The target was the bacterial sulfur carrier protein ThiS.

Target sequence: MQLTVNGQMQLCNDDTTLLEYLQGNGVDVKAVVVELNRIVVKADDFGTTVLTDGNVLEILQFVGGG

Starting nanobody, numbered sequentially along its chain: QVQLVESGGGLVQAGGSLTLSCVASGRTSSVKAIGWFRQAPGKEREFVAAILTRYDFTNYADSVKGRFTISRDDAKNTVYLQMNSLKPEETAVYYCAAILSPRVTRDAGDWDYWGQGTQVTVSS

This is the structural model for those sequences.
């Protein structure tokens, strides 16, 4: 499936959760704000949020451990 | 095309408090975070704190956690750094900075716009 992440196209396996996507990309899930289609996803919901084709993610993160 | 102007620096006794202000102007809609760095004589600029411009999501250097608070007032395009329990080793020029990247690092070289700096002197 195809995603737009921070304005750039990404390819992703079908049935990937937001949590799996973030962890697979090395994102510290305790130091991030994620919008899915312009709606903030709470950290508690990352593991139950399944990404679908055409989803738009904005991932704002503090890098370097905070 | 972002201008940052710091104010609020000065001389304060150890254990004292000081509030710094950073007024942002220009094309601020692209700014993802505003932060504070400081530079003591002979040292590199070091990260102090940052706040995302759209969310109440903050990040602090370990050395200032619990003593410093970063906040913002969107109506005034102003970010504040409240500094409590100041130590003499925190004497430095404090810089406001803005970053356009959604990956907000602590590396000064990754930040896009800088203010002129405001001197903070903490006397013993």
């Amino acid at each position: 499936m195809q995603l737009t992440v921070n304005g750039q196209m990404q390819l992703c396996n079908d049935d990937t959760t937001l949590l799996e996507y973030l962890q697979g990309n090395g994102v510290d899930v305790k130091a991030v704000v994620v919008e899915l289609n312009r709606i903030v996803v709470k950290a508690d919901d990352f593991g139950t949020t399944v990404l679908t084709d055409g989803n738009v993610l904005e991932i704002l993160q503090f890098v370097g451990g905070g | 095309q972002v201008q940052l102007v710091e104010s609020g620096g000065g001389l304060v006794q150890a254990g004292g408090s000081l509030t710094l202000s950073c007024v942002a102007s220009g094309r601020t809609s692209s700014v993802k975070a505003i932060g504070w760095f400081r530079q003591a004589p002979g040292k590199e600029r070091e990260f102090v704190a940052a706040i995302l411009t759209r969310y109440d999501f903050t990040n602090y250097a370990d050395s200032v956690k619990g003593r410093f608070t970063i906040s913002r007032d969107d109506a005034k395009n102003t970010v504040y750094l409240q500094m409590n329990s100041l130590k003499p080793e925190e004497t430095a020029v404090y810089y406001c900075a803005a970053i356009l990247s959604p990956r907000v690092t602590r590396d000064a070289g990754d930040w896009d716009y800088w203010g002129q700096g405001t001197q903070v002197t903490v006397s013993s």

All structures and outcomes described here were computed, and none was measured.

## Mutant 1: F57L

The F57L mutant was predicted to bind the target more avidly than the starting nanobody, and it became the running best. In CDR2, leucine kept the contacts that phenylalanine had made with target A31, V32, V33 and F62, while binder A50 gained a contact with target F62. The smaller side chain may have let this hydrophobic patch fit more closely.

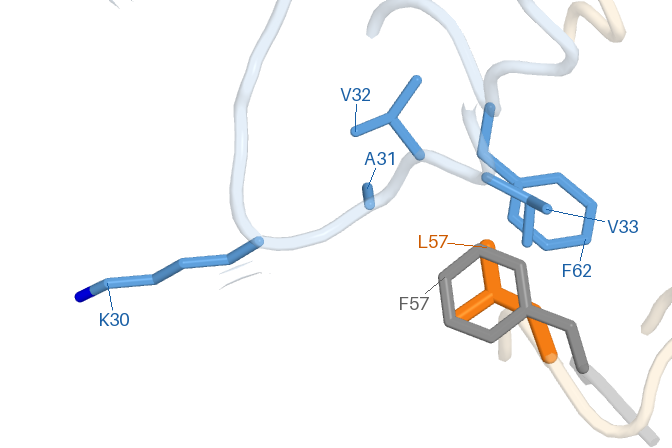
F57L is shown near target A31, V32, V33 and F62, with the old side chain gray, the new one orange and target residues blue. These views use one predicted model apiece and draw its polar contacts as dashes; the description keeps to bonds found in a majority of the models.

## Mutant 2: P102G and V104P

When P102G and V104P were tried, modelled binding dropped sharply, and the complex could not be placed reliably. In CDR3, P102 had formed a backbone hydrogen bond with target Q61, and V104 had done so with target Q61 and V63. Proline at 104 lacks an amide hydrogen and glycine at 102 adds flexibility, so either could have disturbed this pairing.

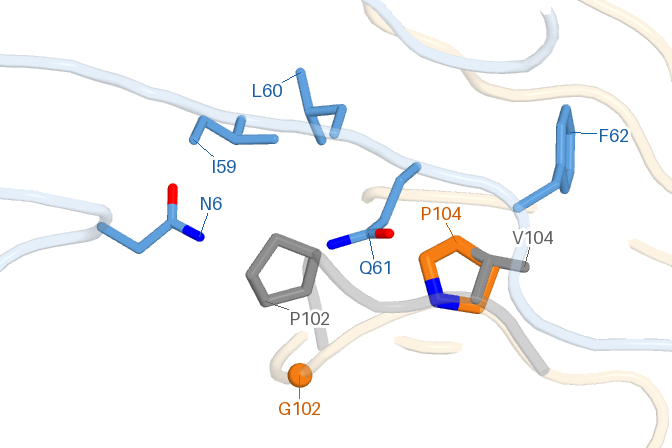
P102G and V104P are laid onto the earlier design's pose, near target N6, L60, Q61 and F62.

## Mutant 3: T58N and P102S

The T58N and P102S variant probably bound about as strongly, by the prediction, and was not kept. CDR2 position 58 only grazed target F62 with either residue. S102 lost proline's contact with target N6 but retained the contact with L60 and the backbone bond to Q61, suggesting that the ring was dispensable.

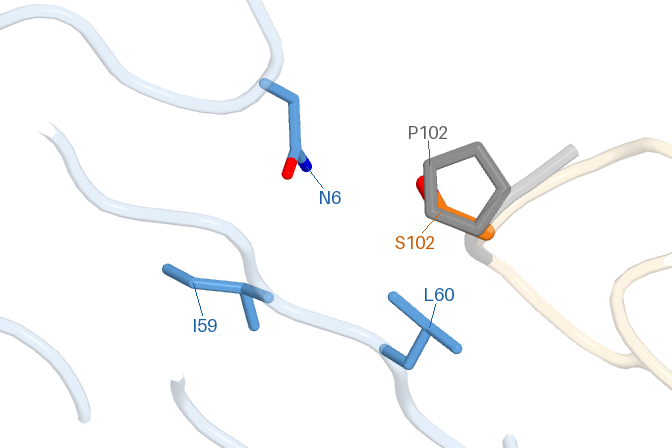
P102S is shown with target N6, I59 and L60.

## Mutant 4: K32I and A50L

K32I with A50L seemed to diminish predicted affinity greatly, leaving no dependable binding geometry. K32 in CDR1 had rested against target L60, and A50 in CDR2 against target F62. Leucine may have been too large for the space alanine occupied, although the loss of lysine could also have mattered.

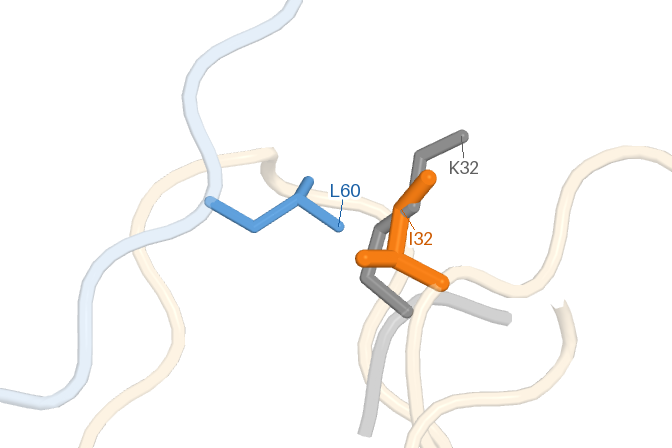
K32I is shown beside target L60.

## Mutant 5: L57I

In the model, L57I rendered the binder far less sticky toward the target. Isoleucine still touched target V33 and F62 but no longer reached A31 or V32. Elsewhere, binder Y55 lost target L60, while binder T105 gained target V63. Since leucine and isoleucine are isomers, shape was the likely cause: branching next to the backbone appeared to fit this patch poorly.

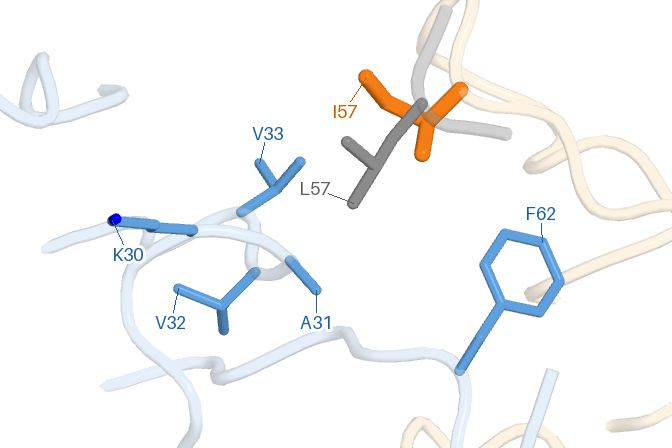
L57I is shown with target A31, V32, V33 and F62.

## Mutant 6: V104L

Introduced into the binder, V104L gave a computed affinity that was severely compromised. Valine had lain against target F62 while its backbone bonded to the flanking Q61 and V63. No trustworthy arrangement emerged for leucine, but its longer side chain may have held the two backbones apart.

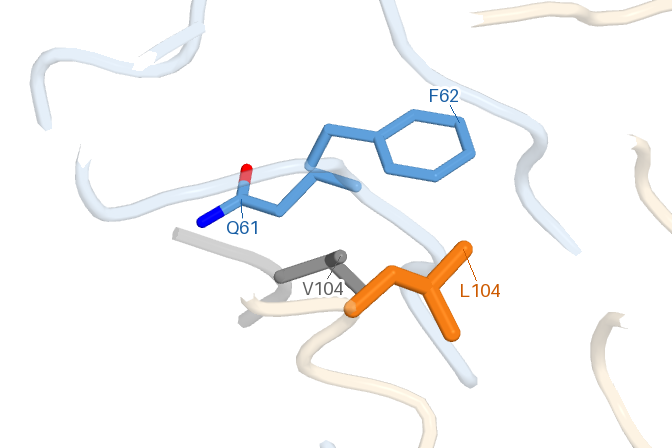
V104L is shown with target Q61 and F62.

## Mutant 7: P102M and R103Q

The P102M and R103Q mutant was expected to bind less avidly than the running best. M102 kept proline's contacts and added target E58. Q103 stayed against target Q61 and V63 and added a hydrogen bond to Q61, and binder L52 reached target L60. These added contacts did not explain the decline.

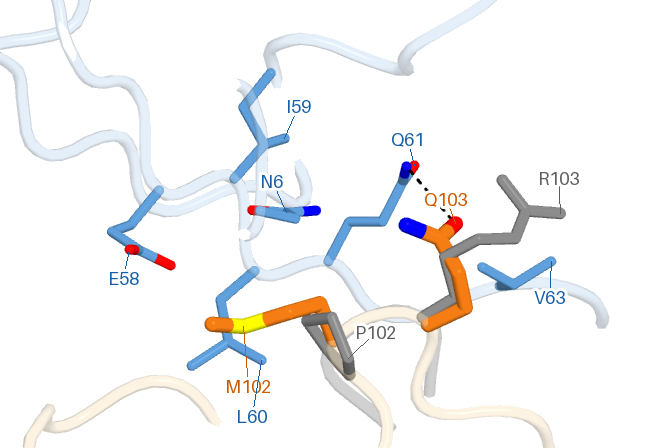
P102M and R103Q are shown with target N6, E58, L60, Q61 and V63.

## Mutant 8: T58W and R103T

When T58W and R103T were tried, modelled binding rose, and both entered the running best. W58, like threonine, only brushed target F62, while T103 kept target V63 and gave up Q61. Binder L52 gained target L60, binder T105 gained target V63, and binder R106 formed a hydrogen bond to the backbone of target G64, although binder K32 left target L60. The gain may have come from a resettling of the loops, and this mutant alone could not assign it to either mutation.

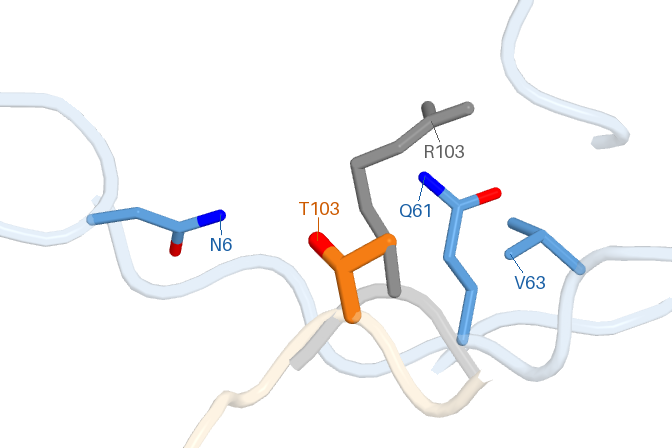
R103T is shown with target N6, Q61 and V63.

## Mutant 9: R106K

The R106K variant probably bound as strongly as the running best, by the prediction, and was not kept. In CDR3, arginine had lain along target G64 and G65 and hydrogen bonded to their backbone, whereas lysine merely touched G64. Those bonds apparently contributed little, perhaps because a glycine-rich tail is flexible and readily hydrated.

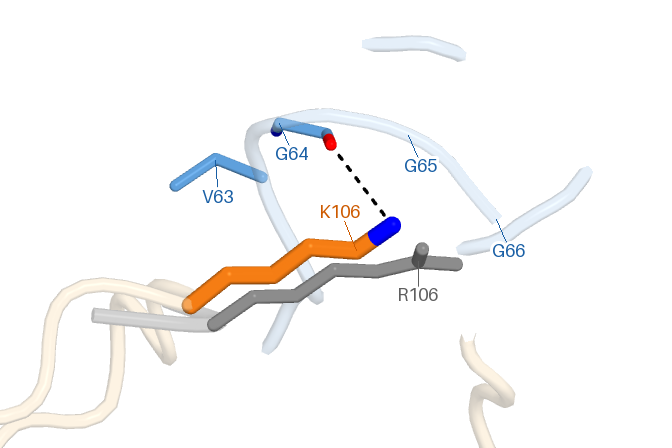
R106K is shown with target V63, G64, G65 and G66.

## Mutant 10: L52D and P102A

L52D with P102A seemed to diminish computed affinity severely, and the binding geometry became uncertain. L52 in CDR2 had covered target L60 and F62, and P102 had touched target N6, E58 and L60. Burying a charged aspartate against nonpolar side chains was a plausible penalty, though the alanine's share was unknown.

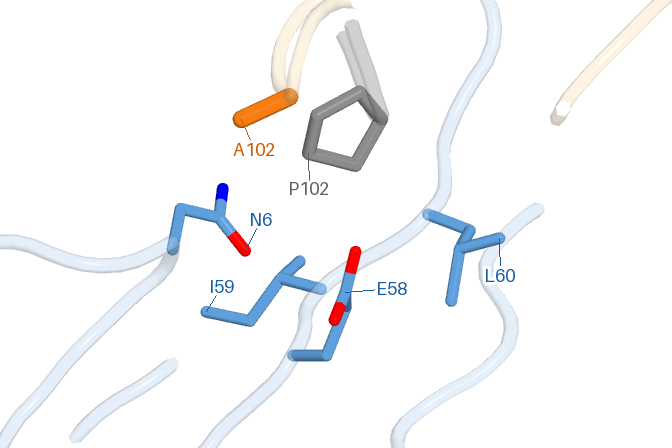
P102A is laid onto the earlier design's pose, near target N6, E58, I59 and L60.

## Mutant 11: I51T and V104T

In the model, I51T and V104T rendered the binder less sticky. CDR2 position 51 remained at the fringe of target F62. T104 preserved valine's backbone bonds and its contact with target F62, but binder R106 lost its bond to target G64. Threonine resembles valine in shape, yet its hydroxyl may have suited the aromatic neighbor less well. I51T could also have weakened support for CDR2.

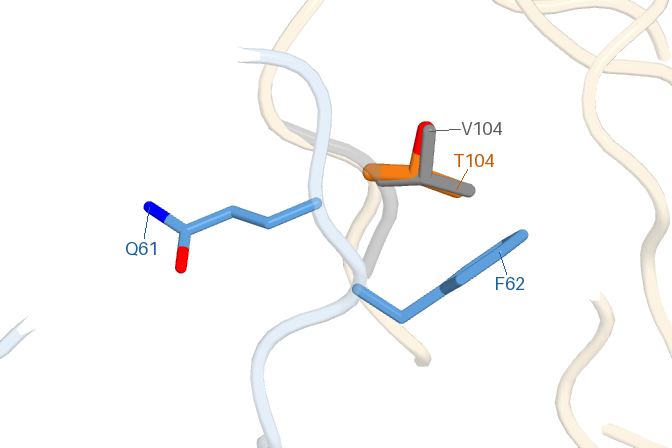
V104T is shown with target Q61 and F62.

## Mutant 12: L52F

Introduced into the binder, L52F gave a predicted affinity that was roughly conserved, and leucine stayed in the running best. Phenylalanine maintained the contacts with target L60 and F62 and added Q61. The site appeared to have room for a larger hydrophobic group without rewarding it.

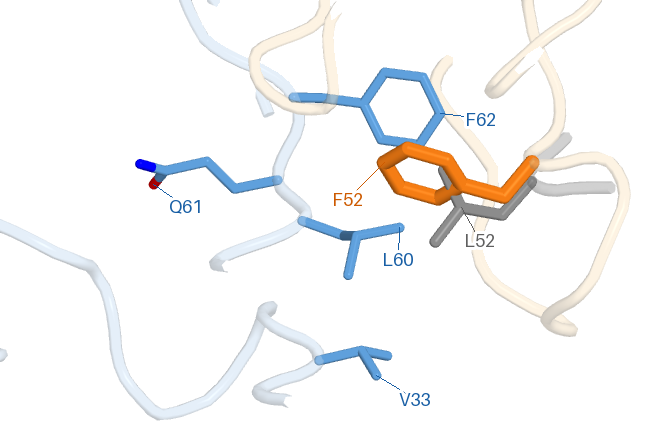
L52F is shown with target V33, L60, Q61 and F62.

## Mutant 13: Y55I and L57Y

The Y55I and L57Y mutant was predicted to bind far less avidly than the running best, with no reliable placement on the target. Y55 in CDR2 had contacted target V33, V40 and L60 and hydrogen bonded to E35, a bond that isoleucine's side chain cannot make. Tyrosine at 57 may also have crowded target A31, V32 and F62, where leucine had fitted.

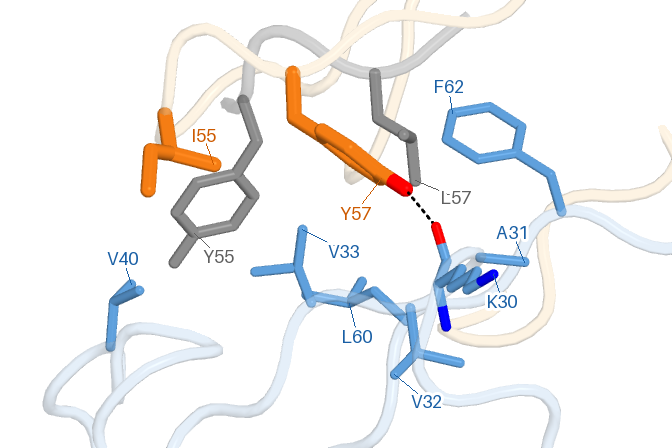
Y55I and L57Y are shown with target A31, V32, V33, V40, L60 and F62.

## Mutant 14: K32M and A50F

When K32M and A50F were tried, modelled binding dropped steeply, and the complex was poorly defined. In the running best, K32 formed a salt bridge with target E58, which methionine could not replace, and A50 sat against target F62. As in mutant 4, lost charge and added bulk came together, so either could have been responsible.

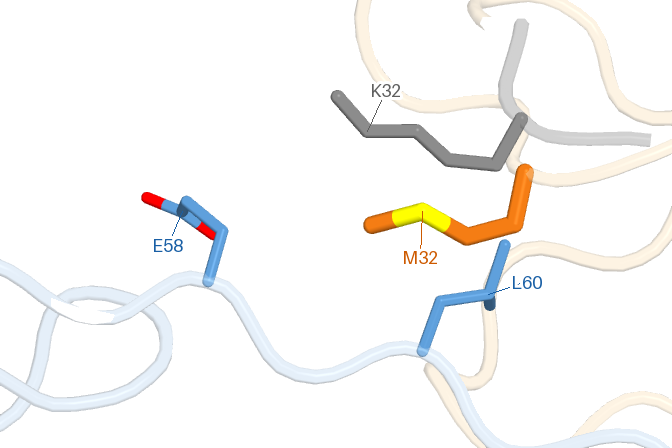
K32M is shown with target E58 and L60.

## Mutant 15: T105S and R106K

The T105S and R106K variant probably bound more strongly, by the prediction, and became the running best. In CDR3, S105 made less contact with target V63 than threonine had. K106 lay along target G64 and G65 and, in place of arginine's bonds to them, formed a backbone hydrogen bond with V63. Because R106K alone had been neutral, the gain appeared to need serine, either by itself or with lysine. Its smaller size may have allowed the backbone pairing to extend.

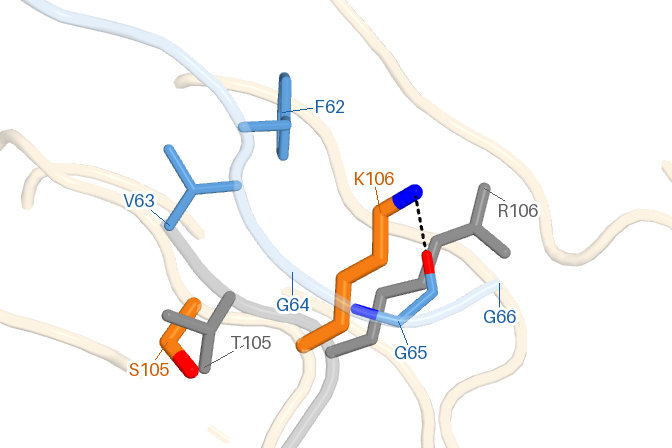
T105S and R106K are shown with target V63, G64 and G65.

## Mutant 16: W58T and K106G

W58T with K106G seemed to diminish predicted affinity greatly. Binder position 58 stayed in only marginal contact with target F62. G106 lost the backbone bond to target V63 and the contacts with G64 and G65. Glycine can form such a bond, so its flexibility may have been what loosened the pairing.

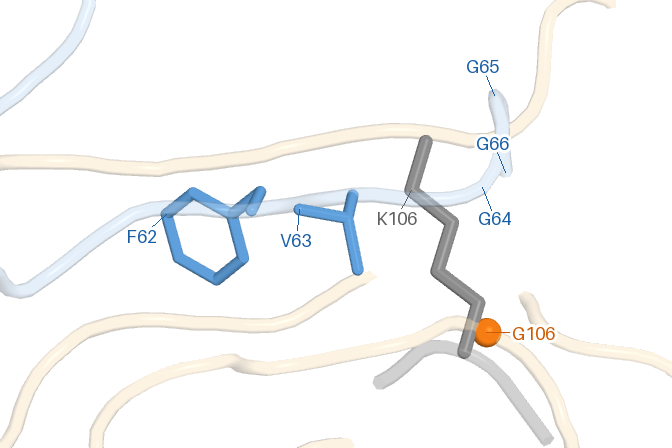
K106G is shown with target V63, G64 and G65.

## Mutant 17: L57G and P102L

In the model, L57G and P102L rendered the binder far less sticky, and no convincing complex emerged. Glycine removed the side chain that had covered target A31, V32, V33 and F62, probably leaving a gap. Leucine at 102 might also have fitted poorly beside target N6, E58 and L60.

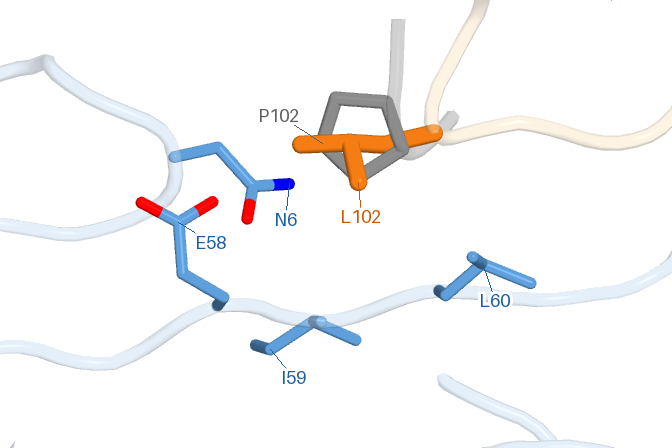
P102L is shown with target N6, E58, I59 and L60.

## Mutant 18: K106G

Introduced alone, K106G gave a computed affinity that was compromised. The backbone bond to target V63 and the contacts with G64 and G65 disappeared again. The loss was smaller than in mutant 16, implying that binder W58 helped, although its faint contact with the target did not explain how.

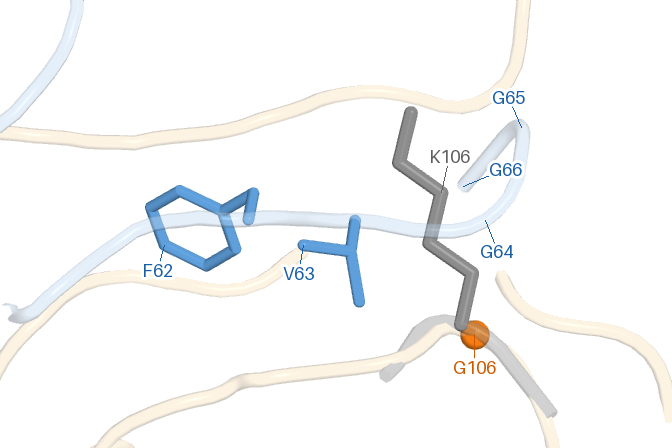
K106G is shown with target F62, V63, G64, G65 and G66.

## What ThiS wanted from a binder

The best design was mutant 15, which carried F57L, T58W, R103T, T105S and R106K. It was predicted to bind far better than the starting nanobody, and its interface was modelled with confidence.

Final sequence: QVQLVESGGGLVQAGGSLTLSCVASGRTSSVKAIGWFRQAPGKEREFVAAILTRYDLWNYADSVKGRFTISRDDAKNTVYLQMNSLKPEETAVYYCAAILSPTVSKDAGDWDYWGQGTQVTVSS

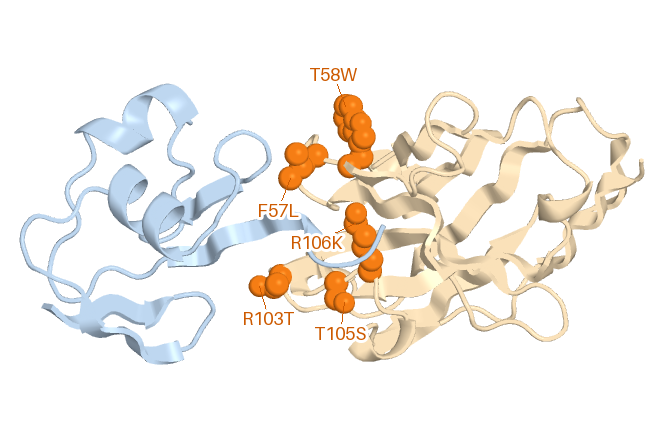
The final complex is shown with the target pale blue, the binder pale orange and side chains that differ from the start as orange spheres.

The predictions favored closely fitted hydrophobic contact with target A31 to V33, L60 and F62. On the binder, this meant leucine at 57, leucine or phenylalanine at 52, and valine at 104. They also favored backbone pairing of CDR3 positions 102, 104 and 106 with target Q61 and V63, best achieved with T103, S105 and K106 in the loop. Binder position 102 kept its proline but appeared to accept serine, and tryptophan seemed useful at 58. Polar contacts completed the interface, with binder K32 meeting target E58 and binder R54 and Y55 meeting target E35, although none of these was tested alone.

The predictions disfavored isoleucine at binder position 57, leucine at 104 and glycine at 106. With less certainty, because the mutations came in pairs, they also disfavored bulk at 50, charge at 52, glycine or tyrosine at 57, proline or threonine at 104, and the loss of K32 or Y55. Overall, they favored side chains whose shape fitted around target F62 and preserved the backbone pairing, while extra contacts alone did not ensure a gain.